Minibinder changes against a plant 3'-5' exonuclease

This site on a 3'-5' exonuclease from Pentapetalae poses a mixed chemical problem: lysines and arginines lie among aromatic, aliphatic and acidic side chains, many of them on loops. A binder has to cover nonpolar surface while compensating any charge it takes out of water. The structures and binding effects here are all computed, not measured, and may be mistaken.

Target, possibly one domain of the protein: MKFGGNIVYCRTFQEVEKATSQIFKLLEAKKRELGRAVLGLDIEYKPTFKRGAPLNKASVMQICGDMTHSYVLHIFHSGIPDSLKCLLEDSSSTKVGVGIHNDARKVFRDHRVSVSSVQDLSDLANQKLAGVSKRWSLASLVETLTGEHLSKSKKIRLGNWEAEFLSEPQLKYAATDAFASWHLYEVLNSMTDLSESQKQH

Starting minibinder, 75 residues: QEIGAGLIITETEEELAEAKKEPGIVIIHLVPEDSPDITPRLEPEPDNYVLYIRPSDFDATVMEQLKDFYPYAFK

Folding the sequences together gives this model.
Amino acid sequence: MKFGGNIVYCRTFQEVEKATSQIFKLLEAKKRELGRAVLGLDIEYKPTFKRGAPLNKASVMQICGDMTHSYVLHIFHSGIPDSLKCLLEDSSSTKVGVGIHNDARKVFRDHRVSVSSVQDLSDLANQKLAGVSKRWSLASLVETLTGEHLSKSKKIRLGNWEAEFLSEPQLKYAATDAFASWHLYEVLNSMTDLSESQKQH
Amino acid sequence: QEIGAGLIITETEEELAEAKKEPGIVIIHLVPEDSPDITPRLEPEPDNYVLYIRPSDFDATVMEQLKDFYPYAFK
């Protein structure tokens, strides 16, 4: 699976404000058309495994809510504008991902911003899919639900997310993960719950 | 149900090779204190991560950095 839409890469405070405005307009349209508003959310940071070093902060935030745009926000450079804080704290939109609670915790720890109304995709998959409950990875959900392969390059994940500019591989990696999270939520949400399915025998 | 994660410490190449067979873990491979390369490095493997580090360079702060990076391995 690769994101095939437009990657919106934002590095400045003003660029992030503009992107956030576009995302709010998308969410209002989704609420009107579907009665719900959902964002795939993911983060990246530069790992350091050095004795005595502080934890590195979340440096990139990725947001996707449709097939056409995936937003890669380089918050290491831009910071977090109040509009982005409001978007993340807005409980009328659901933020989704695998391990989303860990991502929300890190964003709060690093930036003092609360990510409200989260839904873990692994938990949702266990509610919707038959079989033994397990801890789903994003890649395993993509393969199971779509038959496509999600490339999880550990080398890209370990790269420098604090760089002046992200590389094209970093941008594609970041944008695709947020898109996959949003897309898989829409797939899972369309399925009948296990309890409702059992009642239809 | 398996919680798919753990931390394994290895000291020999034989121990490392055996540990790499287990998916979803972080392996701490202790290299000799007299190693000429003193920079700790996290290497990706198909099914896990390996941190190559001298014992004197590994402490609670490095452990917290691993937990923050790959919390999947620690739950």

Each design modifies the running best, initially this starting binder. Changes always refer to binder residues.

The first change is P44→A, at a strand proline resting against target K154 and L158. With it, the binder is predicted to bind less tightly. No reliable pose emerges, but alanine plausibly gives up both the ring's contact surface and its backbone restraint.

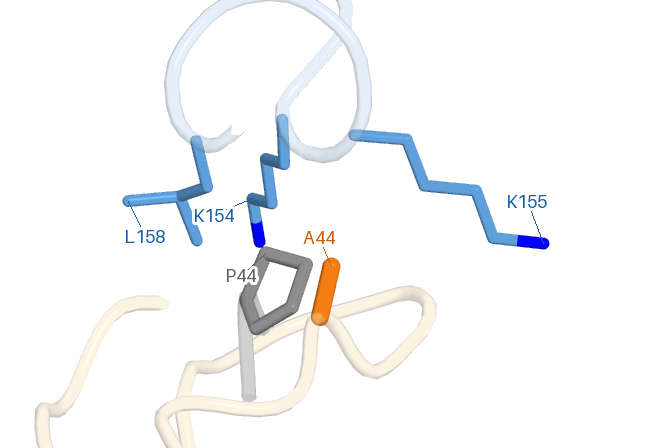
P44→A, with the old side chain gray, the new one orange, and target K154, K155 and L158 blue. Dashes in these pictures mark polar contacts in a single prediction; the description keeps to bonds found in a majority of the models.

P40→R replaces a loop proline that only grazes target F49. As I read the prediction, this is a loss for binding. The arginine's placement is uncertain; its charge may be unwelcome near target K50 and R51.

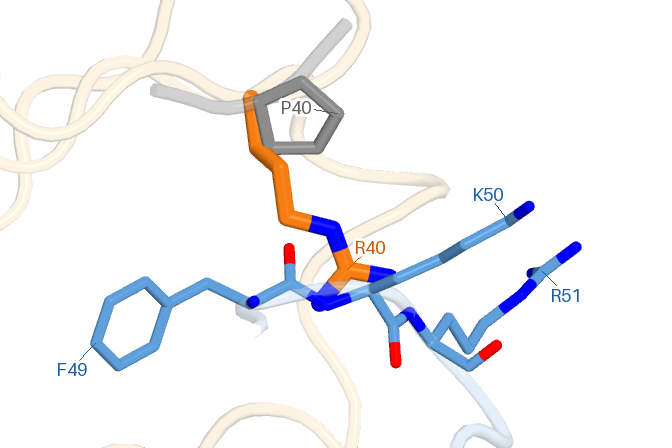
P40→R overlaid on the earlier pose, with target F49, K50 and R51.

Y49→V comes with L66→M. The strand tyrosine lies against target K154 and L158 and hydrogen-bonds to R157, while the helix leucine touches target F49. Applied to this binder, the pair is predicted to be detrimental, and the pose is unresolved. Valine cannot supply that hydrogen bond, though either change could be responsible.

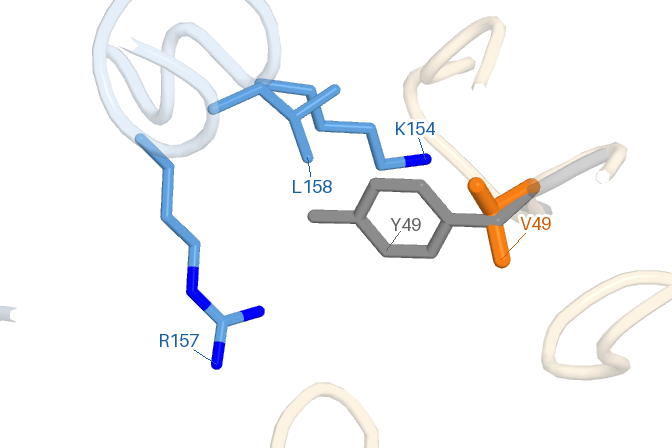
Y49→V overlaid on the earlier pose, with target K154, R157 and L158.

Q1→Y and P44→V alter a terminal residue brushing target K134 and the proline on target K154 and L158. Modelled binding deteriorates versus the running best, with no dependable pose. Valine is nonpolar but lacks the ring, so proline's shape may matter, although Q1→Y confounds the comparison.

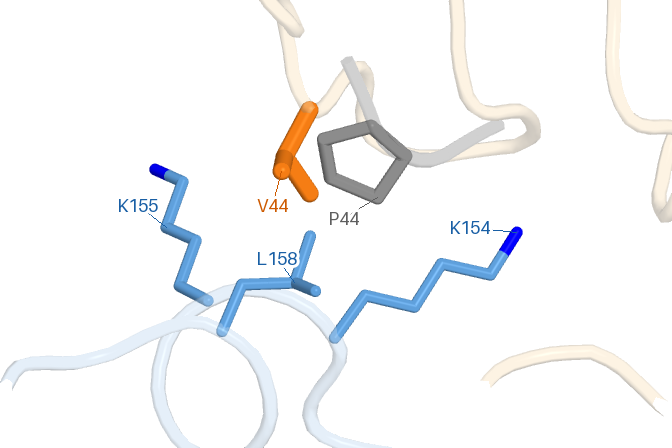
P44→V beside target K154, K155 and L158.

Q65→N shortens a helix side chain that contacts target F49 and L55 and hydrogen-bonds to the target backbone at K50 and A53. What follows is a large predicted enhancement, and this becomes the running best. Asparagine keeps those contacts except the K50 bond, and adds target T48.

The pose also shifts. Binder Y72 meets target Y45, the backbone of binder A73 bonds to target R157, and binder K75 forms a salt bridge with target D42. Binder N48 and F69 lose their backbone bonds to target K154 and R157, respectively, and binder D68 stops packing against target K106. I infer that the shorter amide lets the helix settle differently, engaging its far end.

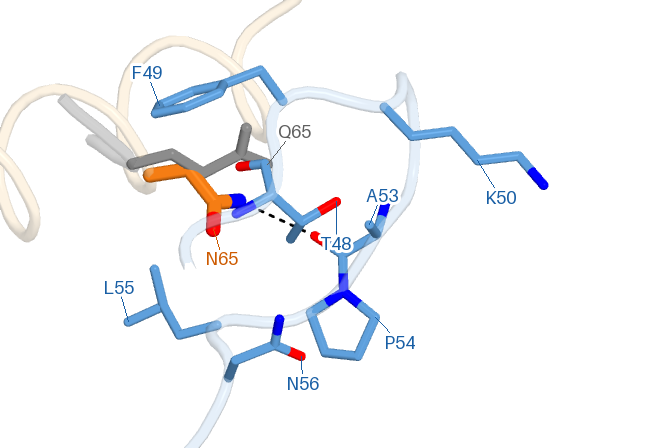
Q65→N beside target T48, F49, K50, A53 and L55.

Next come E45→L and D68→E. The strand glutamate bonds through its backbone to target K154; the helix aspartate touches target L55 and pairs with K106 and R109. For this variant, the interface is predicted to bind better, and both changes are carried forward. Binder L45 only skims target K154, binder E68 retains target L55 and R109, and binder K75 gains a bond to the backbone of target I43. With the K106 salt bridge gone, the contacts do not readily explain the gain.

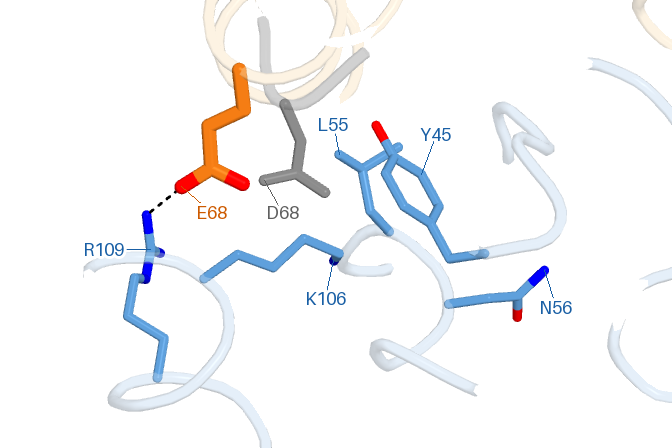
D68→E beside target L55, K106 and R109.

L45→M and D59→E change the leucine skimming target K154 and a loop aspartate that lies against target R51 and bonds to the G52 backbone. With both, the binder is expected to bind far less tightly. Its position is unclear, but the longer acid may overshoot that backbone bond.

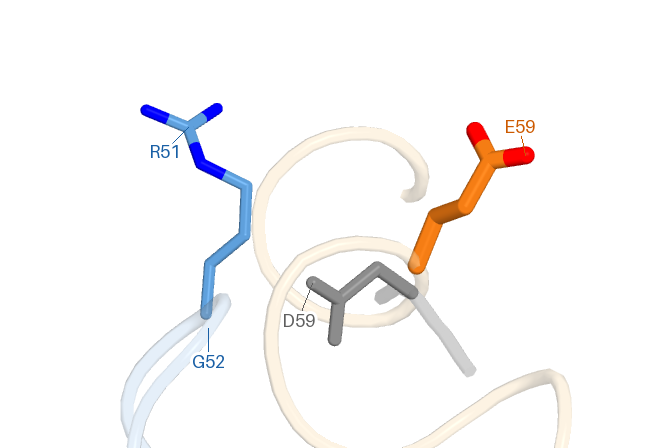
D59→E overlaid on the earlier pose, with target R51 and G52.

N65→Q restores glutamine where asparagine meets target F49, A53 and L55, and Y70→H replaces a helix tyrosine lightly touching target R135. I read the computed result as a large loss for binding. No trustworthy pose remains. Undoing the earlier shortening is a likely cause, though histidine may contribute.

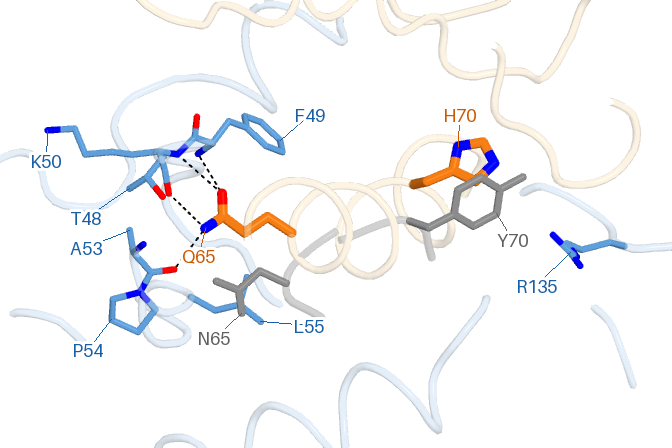
N65→Q and Y70→H with target F49, A53, L55 and R135.

D59→N neutralizes the aspartate beside target R51 and G52, while F69→R replaces a helix phenylalanine nestled against target P47, F49 and L158. Together they are predicted to be highly detrimental. New contacts cannot be assigned, but putting a charge on nonpolar surface and removing an acid beside arginine could both be costly.

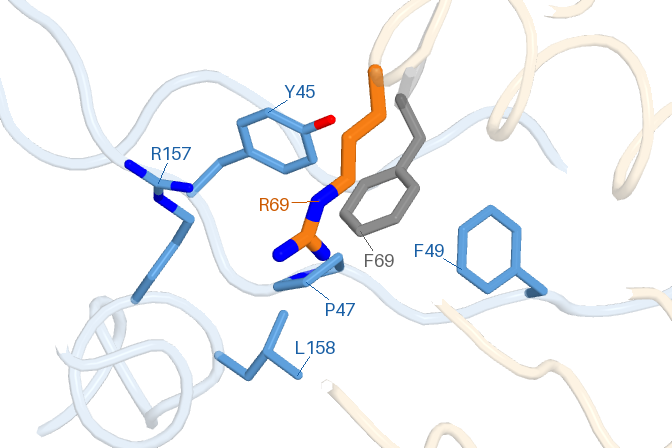
F69→R overlaid on the earlier pose, with target P47, F49 and L158.

L42→D accompanies K75→R. The strand leucine covers target F49 and L158; the terminal lysine pairs with target D42 and D103, touches V98 and bonds to the I43 backbone. Predicted binding falls sharply versus the running best, leaving the pose undetermined. Aspartate probably suits the nonpolar patch poorly, and the bulkier arginine may not fit where lysine does.

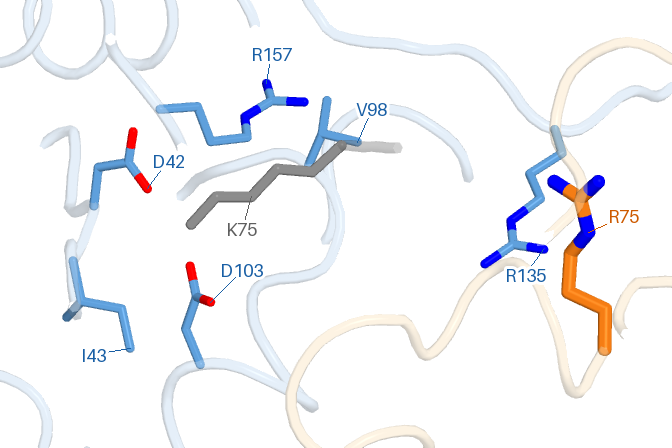
K75→R overlaid on the earlier pose, with target D42, I43, V98 and D103.

The binder is changed by S56→L, at a loop serine whose backbone bonds to target R51. Severe impairment follows in the prediction, without a settled pose. Leucine has the same backbone groups, so the contact alone does not explain this; its bulk may disturb the loop.

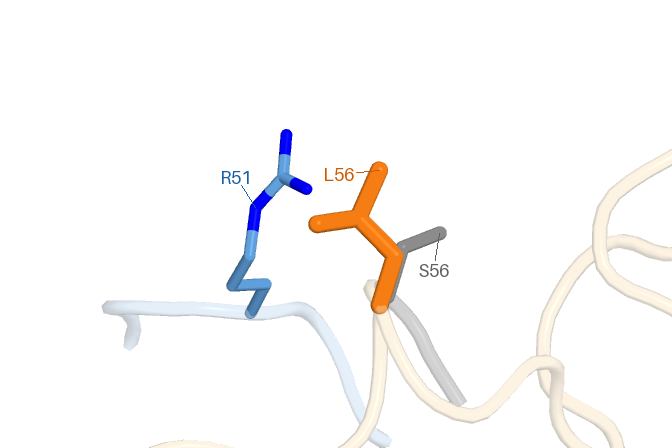
S56→L overlaid on the earlier pose, with target R51.

N65→Q now comes with Y72→R. The asparagine meets target F49, A53 and L55, while the helix tyrosine both packs against and hydrogen-bonds with target E44, Y45 and R157. For this variant, the modelled interface binds far worse, and its geometry is uncertain. Glutamine is again suspect, and arginine may fail to replace the aromatic ring.

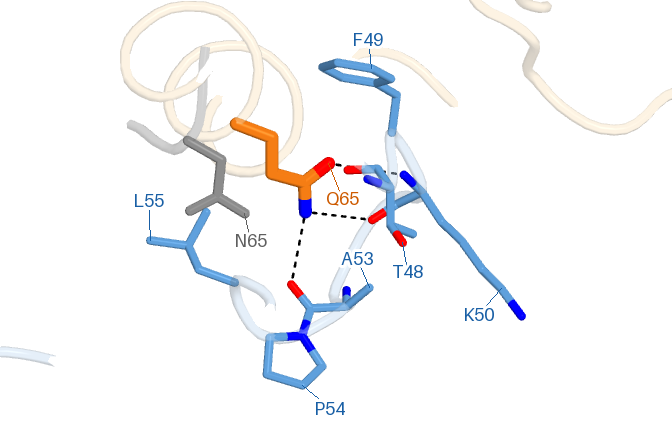
N65→Q beside target F49, A53 and L55.

D47→Y and L66→Q replace a loop aspartate grazing target K154 and the leucine on target F49. With these changes, the binder is predicted to hold the target much less tightly. No clear pose results, but a polar amide is plausibly a poor neighbour for that phenyl ring.

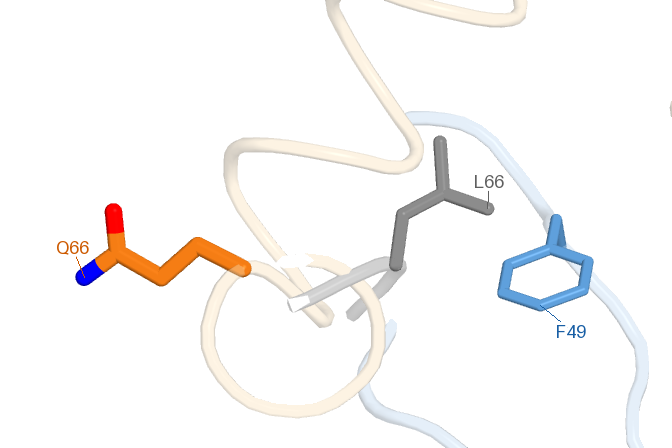
L66→Q overlaid on the earlier pose, with target F49.

N48→W enlarges a strand residue just reaching target K154, and E68→L replaces the glutamate touching target L55 and paired with R109. The way I see the prediction, this is a major loss for binding. The arrangement is unresolved; the missing salt bridge, the bulky indole, or both could account for it.

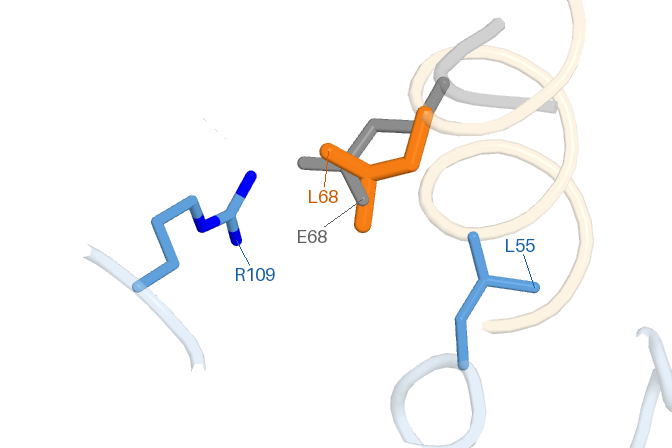
E68→L overlaid on the earlier pose, with target L55 and R109.

P44→E and L66→F revisit the proline on target K154 and L158 and the leucine on target F49. Applied here, they are predicted to be strongly detrimental, with no credible pose. Any attraction to the lysine may not repay losing the proline ring, and the new phenylalanine may crowd target F49.

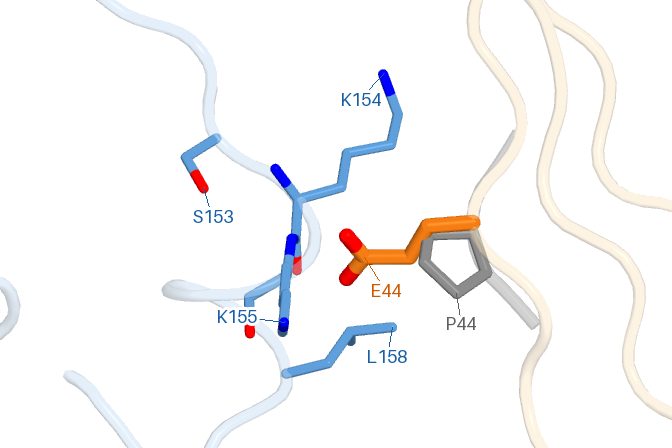
P44→E overlaid on the earlier pose, with target K154, K155 and L158.

P46→G and P71→E replace a loop proline whose backbone bonds to target K154 and a helix proline against target N102. Computed binding improves over the running best, and both changes are kept. Binder G46 preserves the backbone bond, and E71 forms a salt bridge with target R135. Binder L42 gains contact with target P47, while binder Y72 and K75 lose their bonds to the target backbone at R157 and I43, respectively. The new charge pair or a less constrained backbone could explain the gain, but neither change is tested alone.

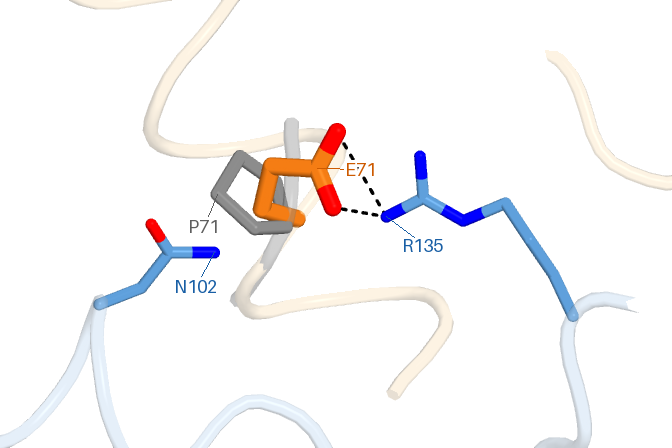
P71→E beside target N102 and R135.

The best design overall carries E45→L, P46→G, Q65→N, D68→E and P71→E. It is predicted to bind far better than the start, with a confidently modelled interface.

Final sequence: QEIGAGLIITETEEELAEAKKEPGIVIIHLVPEDSPDITPRLEPLGDNYVLYIRPSDFDATVMENLKEFYEYAFK

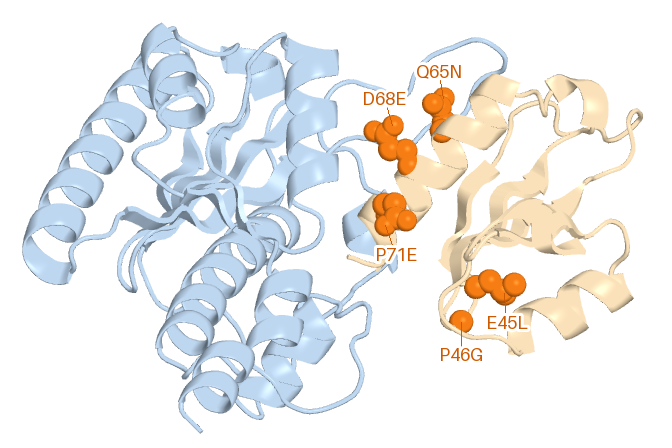
The final complex, with the target pale blue, the binder pale orange, and side chains that differ from the start as orange spheres.

The predictions favor a nonpolar centre, with binder L42, L51, L66 and F69 gathered around target F49, and binder P44 and Y49 against target K154 and L158. At binder position 65 they prefer asparagine to glutamine, the only gain traced to a single change. Around this centre, the favored design sets binder acids D59, E68 and E71 beside target R51, R109 and R135, respectively. Binder Y72 offers a ring and a hydrogen bond to target E44, and binder K75 meets the target acids D42 and D103.

The predictions argue against replacing binder P44, placing arginine at position 40, or putting leucine at 56. Less certainly, because these changes come in pairs, they also disfavor polar or charged side chains in the nonpolar centre, removing the tyrosines at 49 or 72, altering the aspartate at 59, and losing the acid at 68.